Engineer: The target is a DUF1642 domain-containing protein from Pseudomonadota: MMDKNKIVDQISFINDKKPTENIIFNFHTWVEIIKAIMVKYANKSEDEAESLMFSSPLVKNALDGYMAIVVRCHELEYHWAMELAYGEQYWQKGISSQEPDDYLMWDEKYRKDHNLAEESFVFSD

The starting nanobody is: EVQLVESGGGVVQPGRSLRLSCAASGFTLRYYSMSWVRQAPGKGLEWIGDIAYVGLTLYNPSLKSLVTISRDDSTNTLYLQMNSLRAEDTAIYYCAKVFGRGPSGYDLWGKGTLVTVSS

This is the structural model for those sequences.
């Protein structure tokens, strides 16, 4: 069971094999954005989106280590939201892989309106 | 219009270095993970490496010591630096906008730029 007290921003991960590399993970922000995307773009209720998030290995294993962060930061939150909502390889099921035209503007505004971090991941090298 | 345009290809002698460019237009490059992929004559697509939108790079292990991917947000341009070029590096080089890992994991491709490594 995921401890919701661990869903916070500003979690630091250092690459053990190259210690000058680190990623700050704004985990609370990332979870909230993925939920919001499912509600706005995937016809999920807030309760459905929360259930999908917290029953998923995507969230449950998010703090496992540096490589868990690397995997998650390679995709837009939109991809993770669509994968949660429609399943693996959702683009083969007729759900577009391309994010909507308004997505980036909506995402930026949503973060501001809800006092979320500007970025879910901050990389330093 | 949303597009990726590669440039910098050409004929180059073995052992030399070459930097390829990928100019993005119609979208802001820094918000997306990007990939370089190549296709040698008669071969399938070979993944070279990615740059995550946060700046983190990952490389094909067989090419890791020979290539460097970088990005210039101010010019909306992605780069591939290739060193110690060999005849086997002859290929069409593509940049692509990342979506999902795997063979169908790119939702925008450039037209490609040809690199020929020949003495």

Analyst: Every structure and binding effect discussed here is predicted by computation, not measured.

Engineer: What does Y32D+S33R+G100S do?

Analyst: Predicted affinity decreases. In the starting binder, CDR1 Tyr32 lies against target Leu76, Glu99 and Leu104 and hydrogen-bonds to Glu99. Binder Ser33 hydrogen-bonds to the backbone of target His74, and the backbone of CDR3 Gly100 to target Glu75. The mutant has no reliable pose. Aspartate near the target's Glu99 could bring repulsion, but the substitutions cannot be separated. The start remains the current lead.

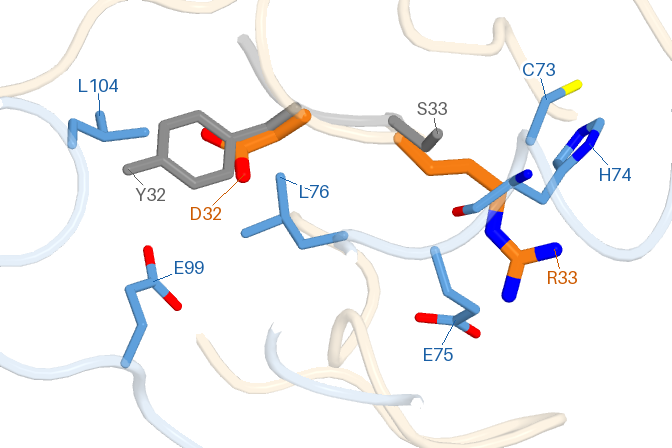
S33R and Y32D overlaid on the earlier pose near target His74, Leu76 and Glu99, with old side chains gray, new ones orange and target residues blue. Here and below, any dashes link polar atoms that lie close in one sampled model; the discussion ignores those that don't recur across predictions.

Engineer: And Y32S+V98F?

Analyst: That pair is predicted to be neutral, so it is not kept. Binder Ser32 loses the tyrosine's contacts, while CDR3 Phe98 rests against target His74, which valine only grazed. Binder Ala52 and Tyr53 gain contact with target Cys73 and Leu76 respectively, and binder Phe99 leaves target Tyr90. Gains may offset losses, so the tyrosine at 32 looks dispensable in this setting.

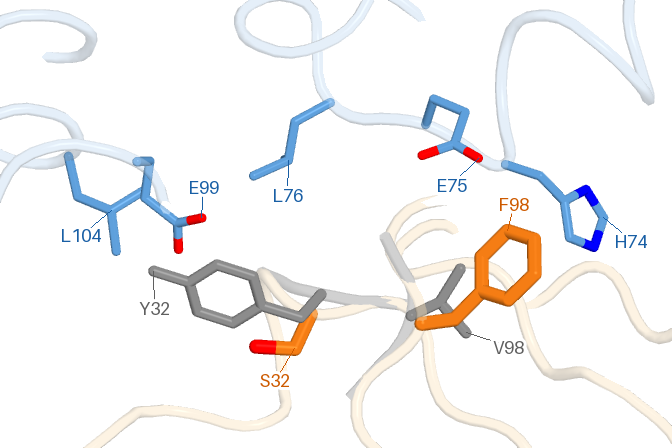
Y32S and V98F beside target His74, Leu76, Glu99 and Leu104.

Engineer: How about S33H+L56T+F99L?

Analyst: It is predicted to weaken binding. Besides altering the serine at target His74, it shrinks CDR2 Leu56, which sits on target Ile23, Val70 and Phe123, and CDR3 Phe99, which meets target Tyr90, Trp91 and Ser97. No dependable complex emerges, so lost hydrophobic packing is only a plausible cause.

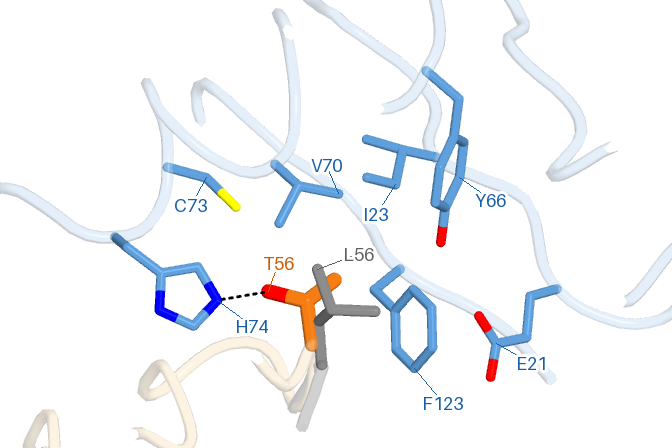
L56T among target Ile23, Val70 and Phe123.

Engineer: What happens with D50K+F99H?

Analyst: The calculation disfavors it. CDR2 Asp50, which touches target His74, reverses its charge, and binder Phe99 becomes a smaller, more polar ring that may suit target Tyr90 and Trp91 less well. The new contacts are too uncertain to show which matters.

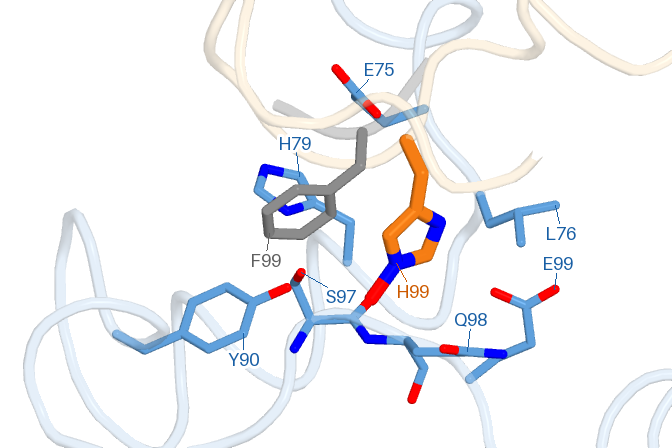
F99H near target His79, Tyr90 and Ser97.

Engineer: What about G55I+S104Y?

Analyst: This mutant is predicted to diminish binding. CDR2 Gly55 just brushes target Phe123, and CDR3 Ser104 hydrogen-bonds to target Trp91. Both replacements add bulk, and isoleucine restricts a backbone that glycine leaves flexible. Either might disturb the fit, though the mutant cannot be placed reliably.

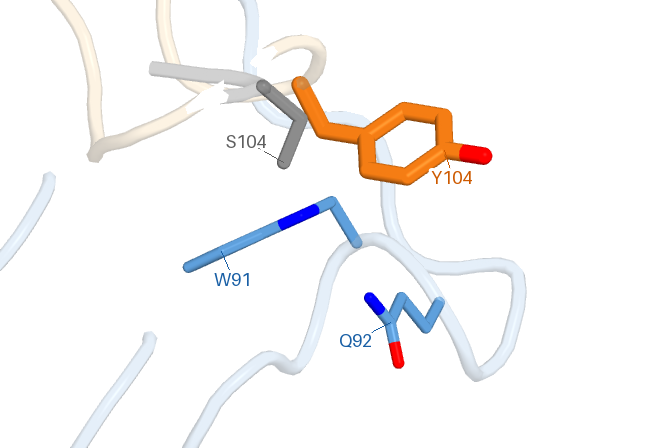
S104Y overlaid on the earlier pose beside target Trp91 and Gln92.

Engineer: And L58F+R101L+S104G?

Analyst: The combination is predicted to be deleterious. Binder Leu58 lies against target Val70 and His74, the backbone of binder Arg101 hydrogen-bonds to target Glu75, and glycine at 104 removes the hydroxyl beside target Trp91. Without a trustworthy new pose, no single substitution can be blamed.

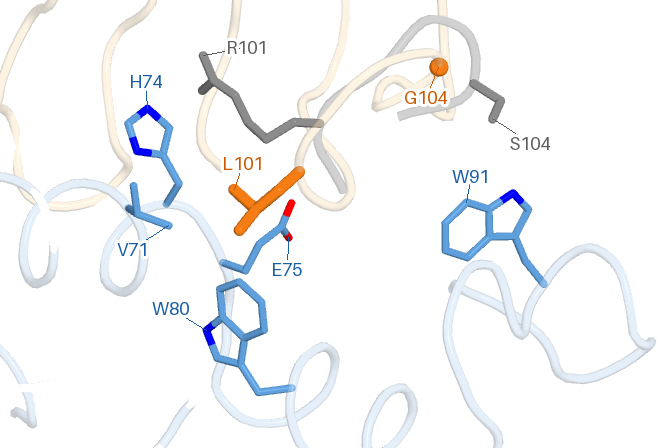
R101L and S104G with target Val71, His74, Glu75 and Trp91.

Engineer: How does A52S+Y53A+S104K fare?

Analyst: Predicted affinity decreases, leaving the start as the current lead. In CDR2, Ala52 touches target His74 and Tyr53 touches target Cys73. The mutant makes the former more polar, strips the latter's ring and puts a positive charge at the position facing target Trp91. Its binding geometry is unresolved, as is the cause.

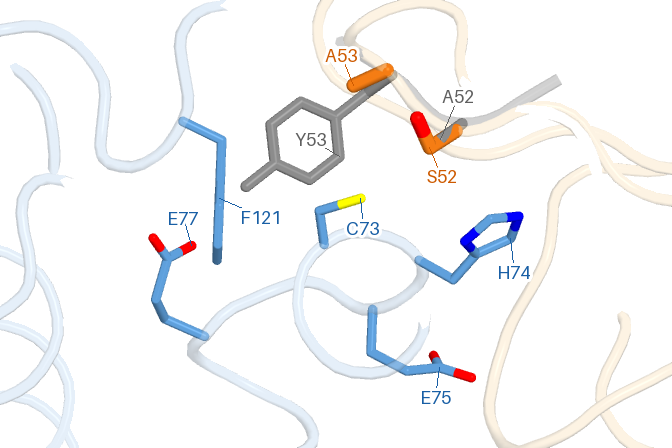
A52S and Y53A near target Cys73 and His74.

Engineer: What does T28A+G100K+S104D do?

Analyst: It is predicted to boost binding greatly and becomes the current lead. Binder Gly100 offered only a backbone hydrogen bond to target Glu75. Lys100 forms salt bridges with target Glu75 and Glu83 and lies along target Tyr90 and Trp91. Lysine plausibly suits this site because its hydrocarbon stem can cover aromatic rings while its charged tip reaches the acids.

Binder Asp104 rests against target Trp91 in place of serine's hydrogen bond, and binder Phe99 loses contact with target Tyr90. CDR1 position 28 makes no stable contact before or after. The lysine offers the clearest explanation, but the gain belongs to the substitutions together.

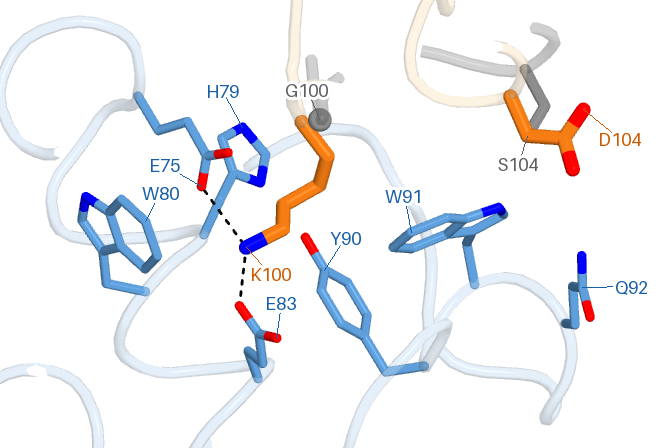
G100K and S104D among target Glu75, Glu83, Tyr90 and Trp91.

Engineer: From that lead, what about Y53K+D107F?

Analyst: Predicted affinity decreases sharply. Binder Tyr53 leans on target Cys73, while CDR3 Asp107 only skims target Ser97 and Gln98. Trading a packing ring for a charge may be costly, as may adding a hydrophobic ring beside polar residues, but there is no credible pose to check.

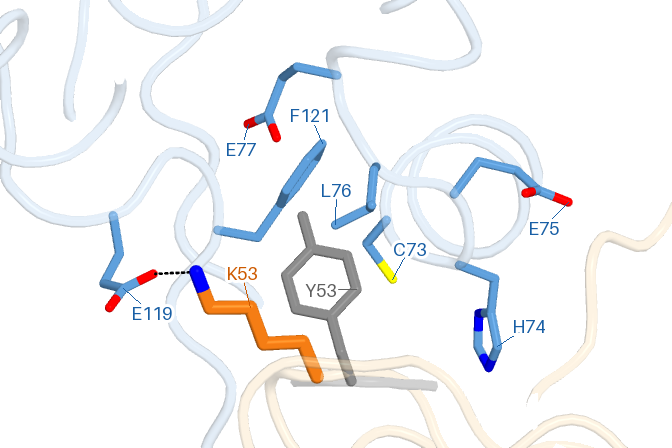
Y53K near target Cys73, Leu76 and Glu77.

Engineer: And Y31M+L56M+L58W?

Analyst: It is strongly disfavored by the calculation. Binder Tyr31 contacts target Leu104, Leu56 nestles among target Ile23, Tyr66, Val70 and Phe123, and Leu58 covers target Val70 and His74. The replacements are all hydrophobic, yet the mutant finds no convincing placement, which suggests that shape matters too.

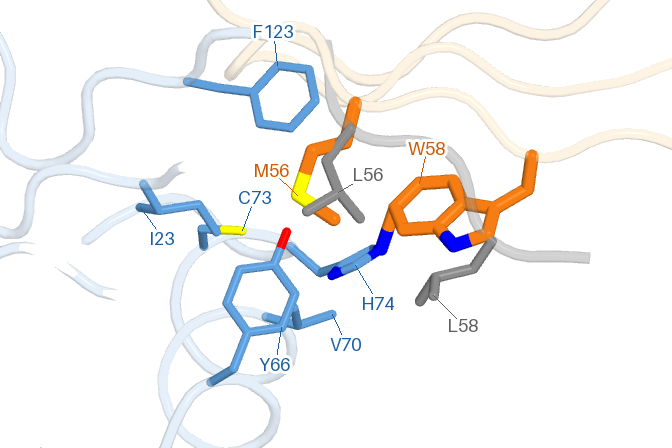
L56M and L58W beside target Ile23, Tyr66, Val70 and His74.

Engineer: What comes of L56F+R101Y?

Analyst: It is predicted to weaken binding severely. In the current lead, binder Arg101 lies against target Val71 and His74 and keeps its backbone bond to target Glu75. Rigid rings there and at binder position 56 might fit less easily than aliphatic chains, although the new contacts are undetermined.

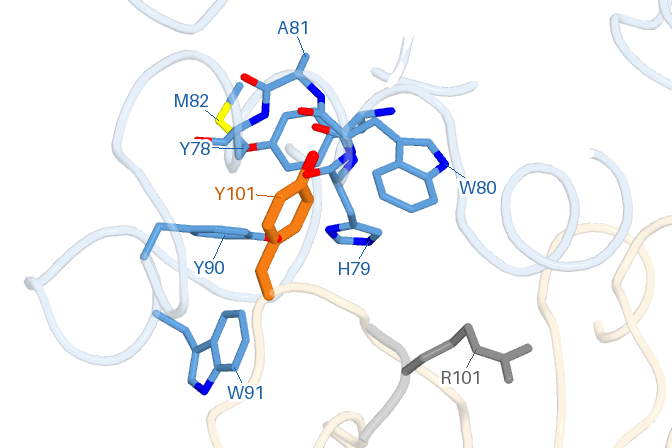
R101Y overlaid on the earlier pose near target His79, Trp80, Tyr90 and Trp91.

Engineer: How about V54D+L56W+R101S?

Analyst: This set is predicted to be highly deleterious. CDR2 Val54 sits against target Cys73, Phe121 and Phe123, a nonpolar patch where burying aspartate should be expensive. The mutant also enlarges binder Leu56 and shortens the side chain covering target Val71 and His74. With no settled pose, each remains a possible cause.

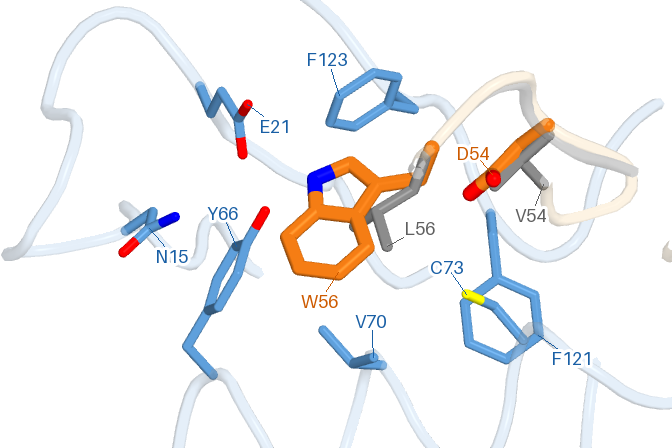
L56W and V54D overlaid on the earlier pose among target Val70, Cys73, Phe121 and Phe123.

Engineer: And Y31E+L56F+D104S?

Analyst: Predicted affinity decreases by a large margin. A charge replaces the binder ring on target Leu104, position 56 again becomes aromatic, and the aspartate against target Trp91 reverts to serine. The modelled complex is unreliable. Changes to binder Leu56 keep appearing in disfavored mutants, though always with other substitutions.

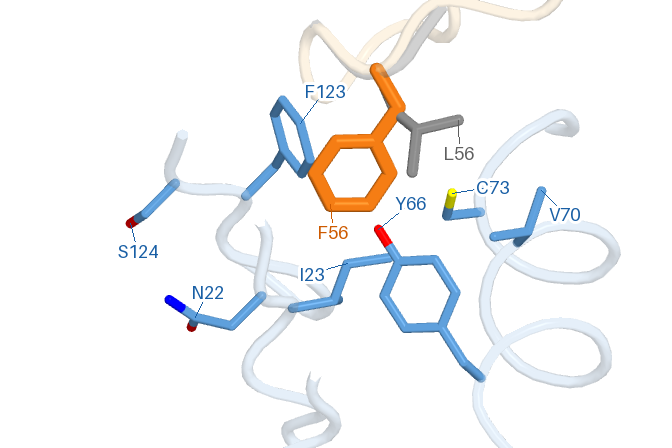
L56F overlaid on the earlier pose near target Ile23, Tyr66, Val70 and Phe123.

Engineer: What does A52S+K100G+D104G do?

Analyst: It is predicted to diminish binding greatly. Glycines remove the binder lysine that pairs with target Glu75 and Glu83 and the aspartate against target Trp91, and may loosen CDR3. That fits an important role for those side chains, but the pose is uncertain and A52S, beside target His74, could contribute.

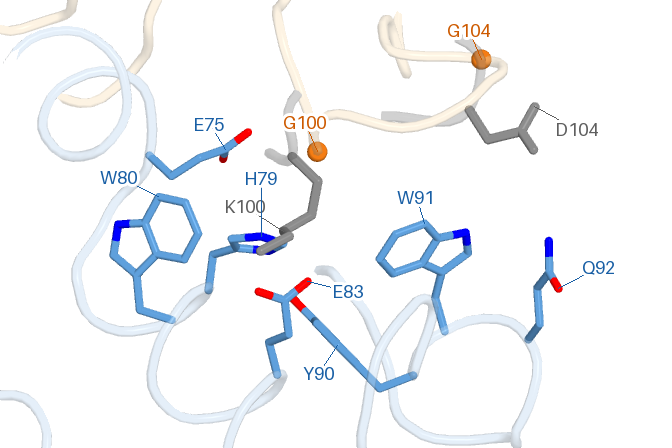
K100G and D104G with target Glu75, Glu83, Tyr90 and Trp91.

Engineer: What about R101L+D107N?

Analyst: The pair is predicted to strengthen binding and is carried into the current lead. Binder Leu101 keeps arginine's contacts with target Val71 and His74 and the backbone bond to target Glu75, so those interactions apparently need no positive charge. Binder Asn107 hydrogen-bonds to the backbone of target Ser97, which aspartate hardly reached. Its amide can donate a hydrogen bond, and it removes a negative charge that lay near target Glu99 in the starting design.

Neither substitution is isolated. R101L also appears in an earlier disfavored mutant, so its partners or the background evidently matter.

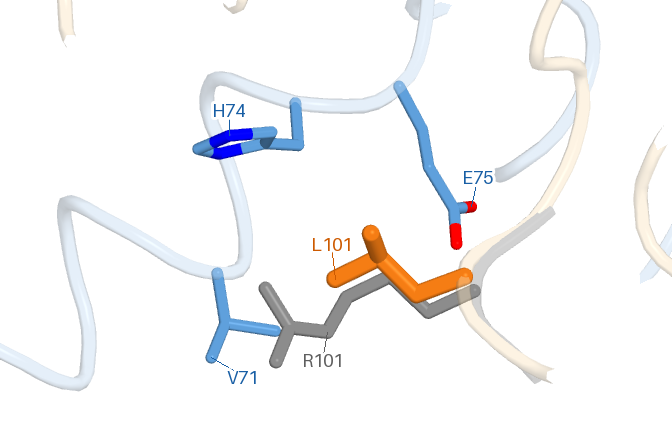
R101L beside target Val71, His74 and Glu75.

Engineer: And D104G+N107D?

Analyst: The calculation disfavors it, and the current lead stands. Binder Gly104 retains little of aspartate's contact with target Trp91, and Asp107 loses the hydrogen bond to target Ser97. Binder Ser33 gains packing against target His74, seemingly too little to compensate. Either loss could explain the result.

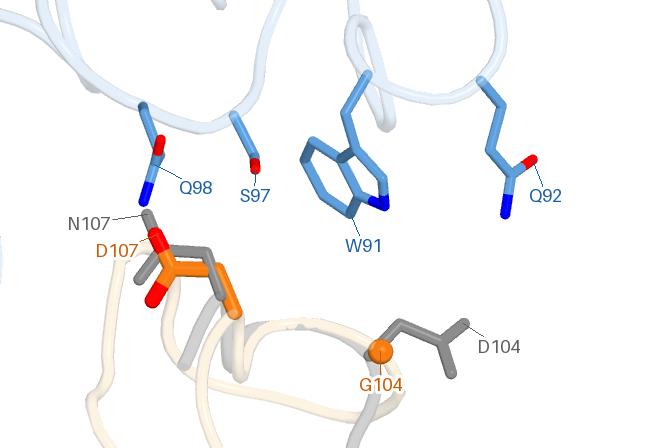
N107D and D104G near target Trp91, Ser97 and Gln98.

Engineer: Which design is best overall?

Analyst: The one carrying T28A+G100K+R101L+S104D+D107N. Its predicted binding is far better than the start's, and its interface is modelled with confidence. Its sequence is: EVQLVESGGGVVQPGRSLRLSCAASGFALRYYSMSWVRQAPGKGLEWIGDIAYVGLTLYNPSLKSLVTISRDDSTNTLYLQMNSLRAEDTAIYYCAKVFKLGPDGYNLWGKGTLVTVSS

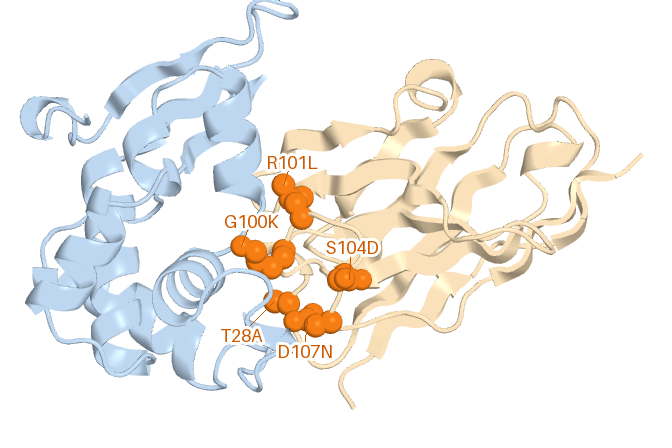
The whole final complex, with the target pale blue, the binder pale orange and side chains that differ from the start as orange spheres.

Engineer: What does this target want from a binder?

Analyst: In CDR3, the predictions favor a long, positive side chain at 100, with lysine reaching target Glu75 and Glu83 alongside Trp91. Around it they favor an aromatic Phe99 against target His79, Trp91 and Ser97, an aliphatic Leu101 over target Val71 and His74, Asp104 against target Trp91, and a neutral hydrogen-bonding Asn107 at the backbone of target Ser97.

In CDR2, they favor moderately sized aliphatic residues, with Val54, Leu56 and Leu58 covering the target's hydrophobic surface around Ile23, Val70, Phe121 and Phe123. The binder's small Ser33 and Ala52 sit by target His74, while its tyrosines at 31, 32 and 53 cover target Leu104, Glu99 and Leu76. Binder Lys97 also forms a salt bridge with that glutamate.

The predictions disfavor combinations that put bulky rings at binder positions 56, 58 or 101, charges at 53 or 54, smaller residues at 99, or glycine at 104, or that remove the lysine at 100. Since every mutant combines substitutions, these preferences for individual positions remain inferences.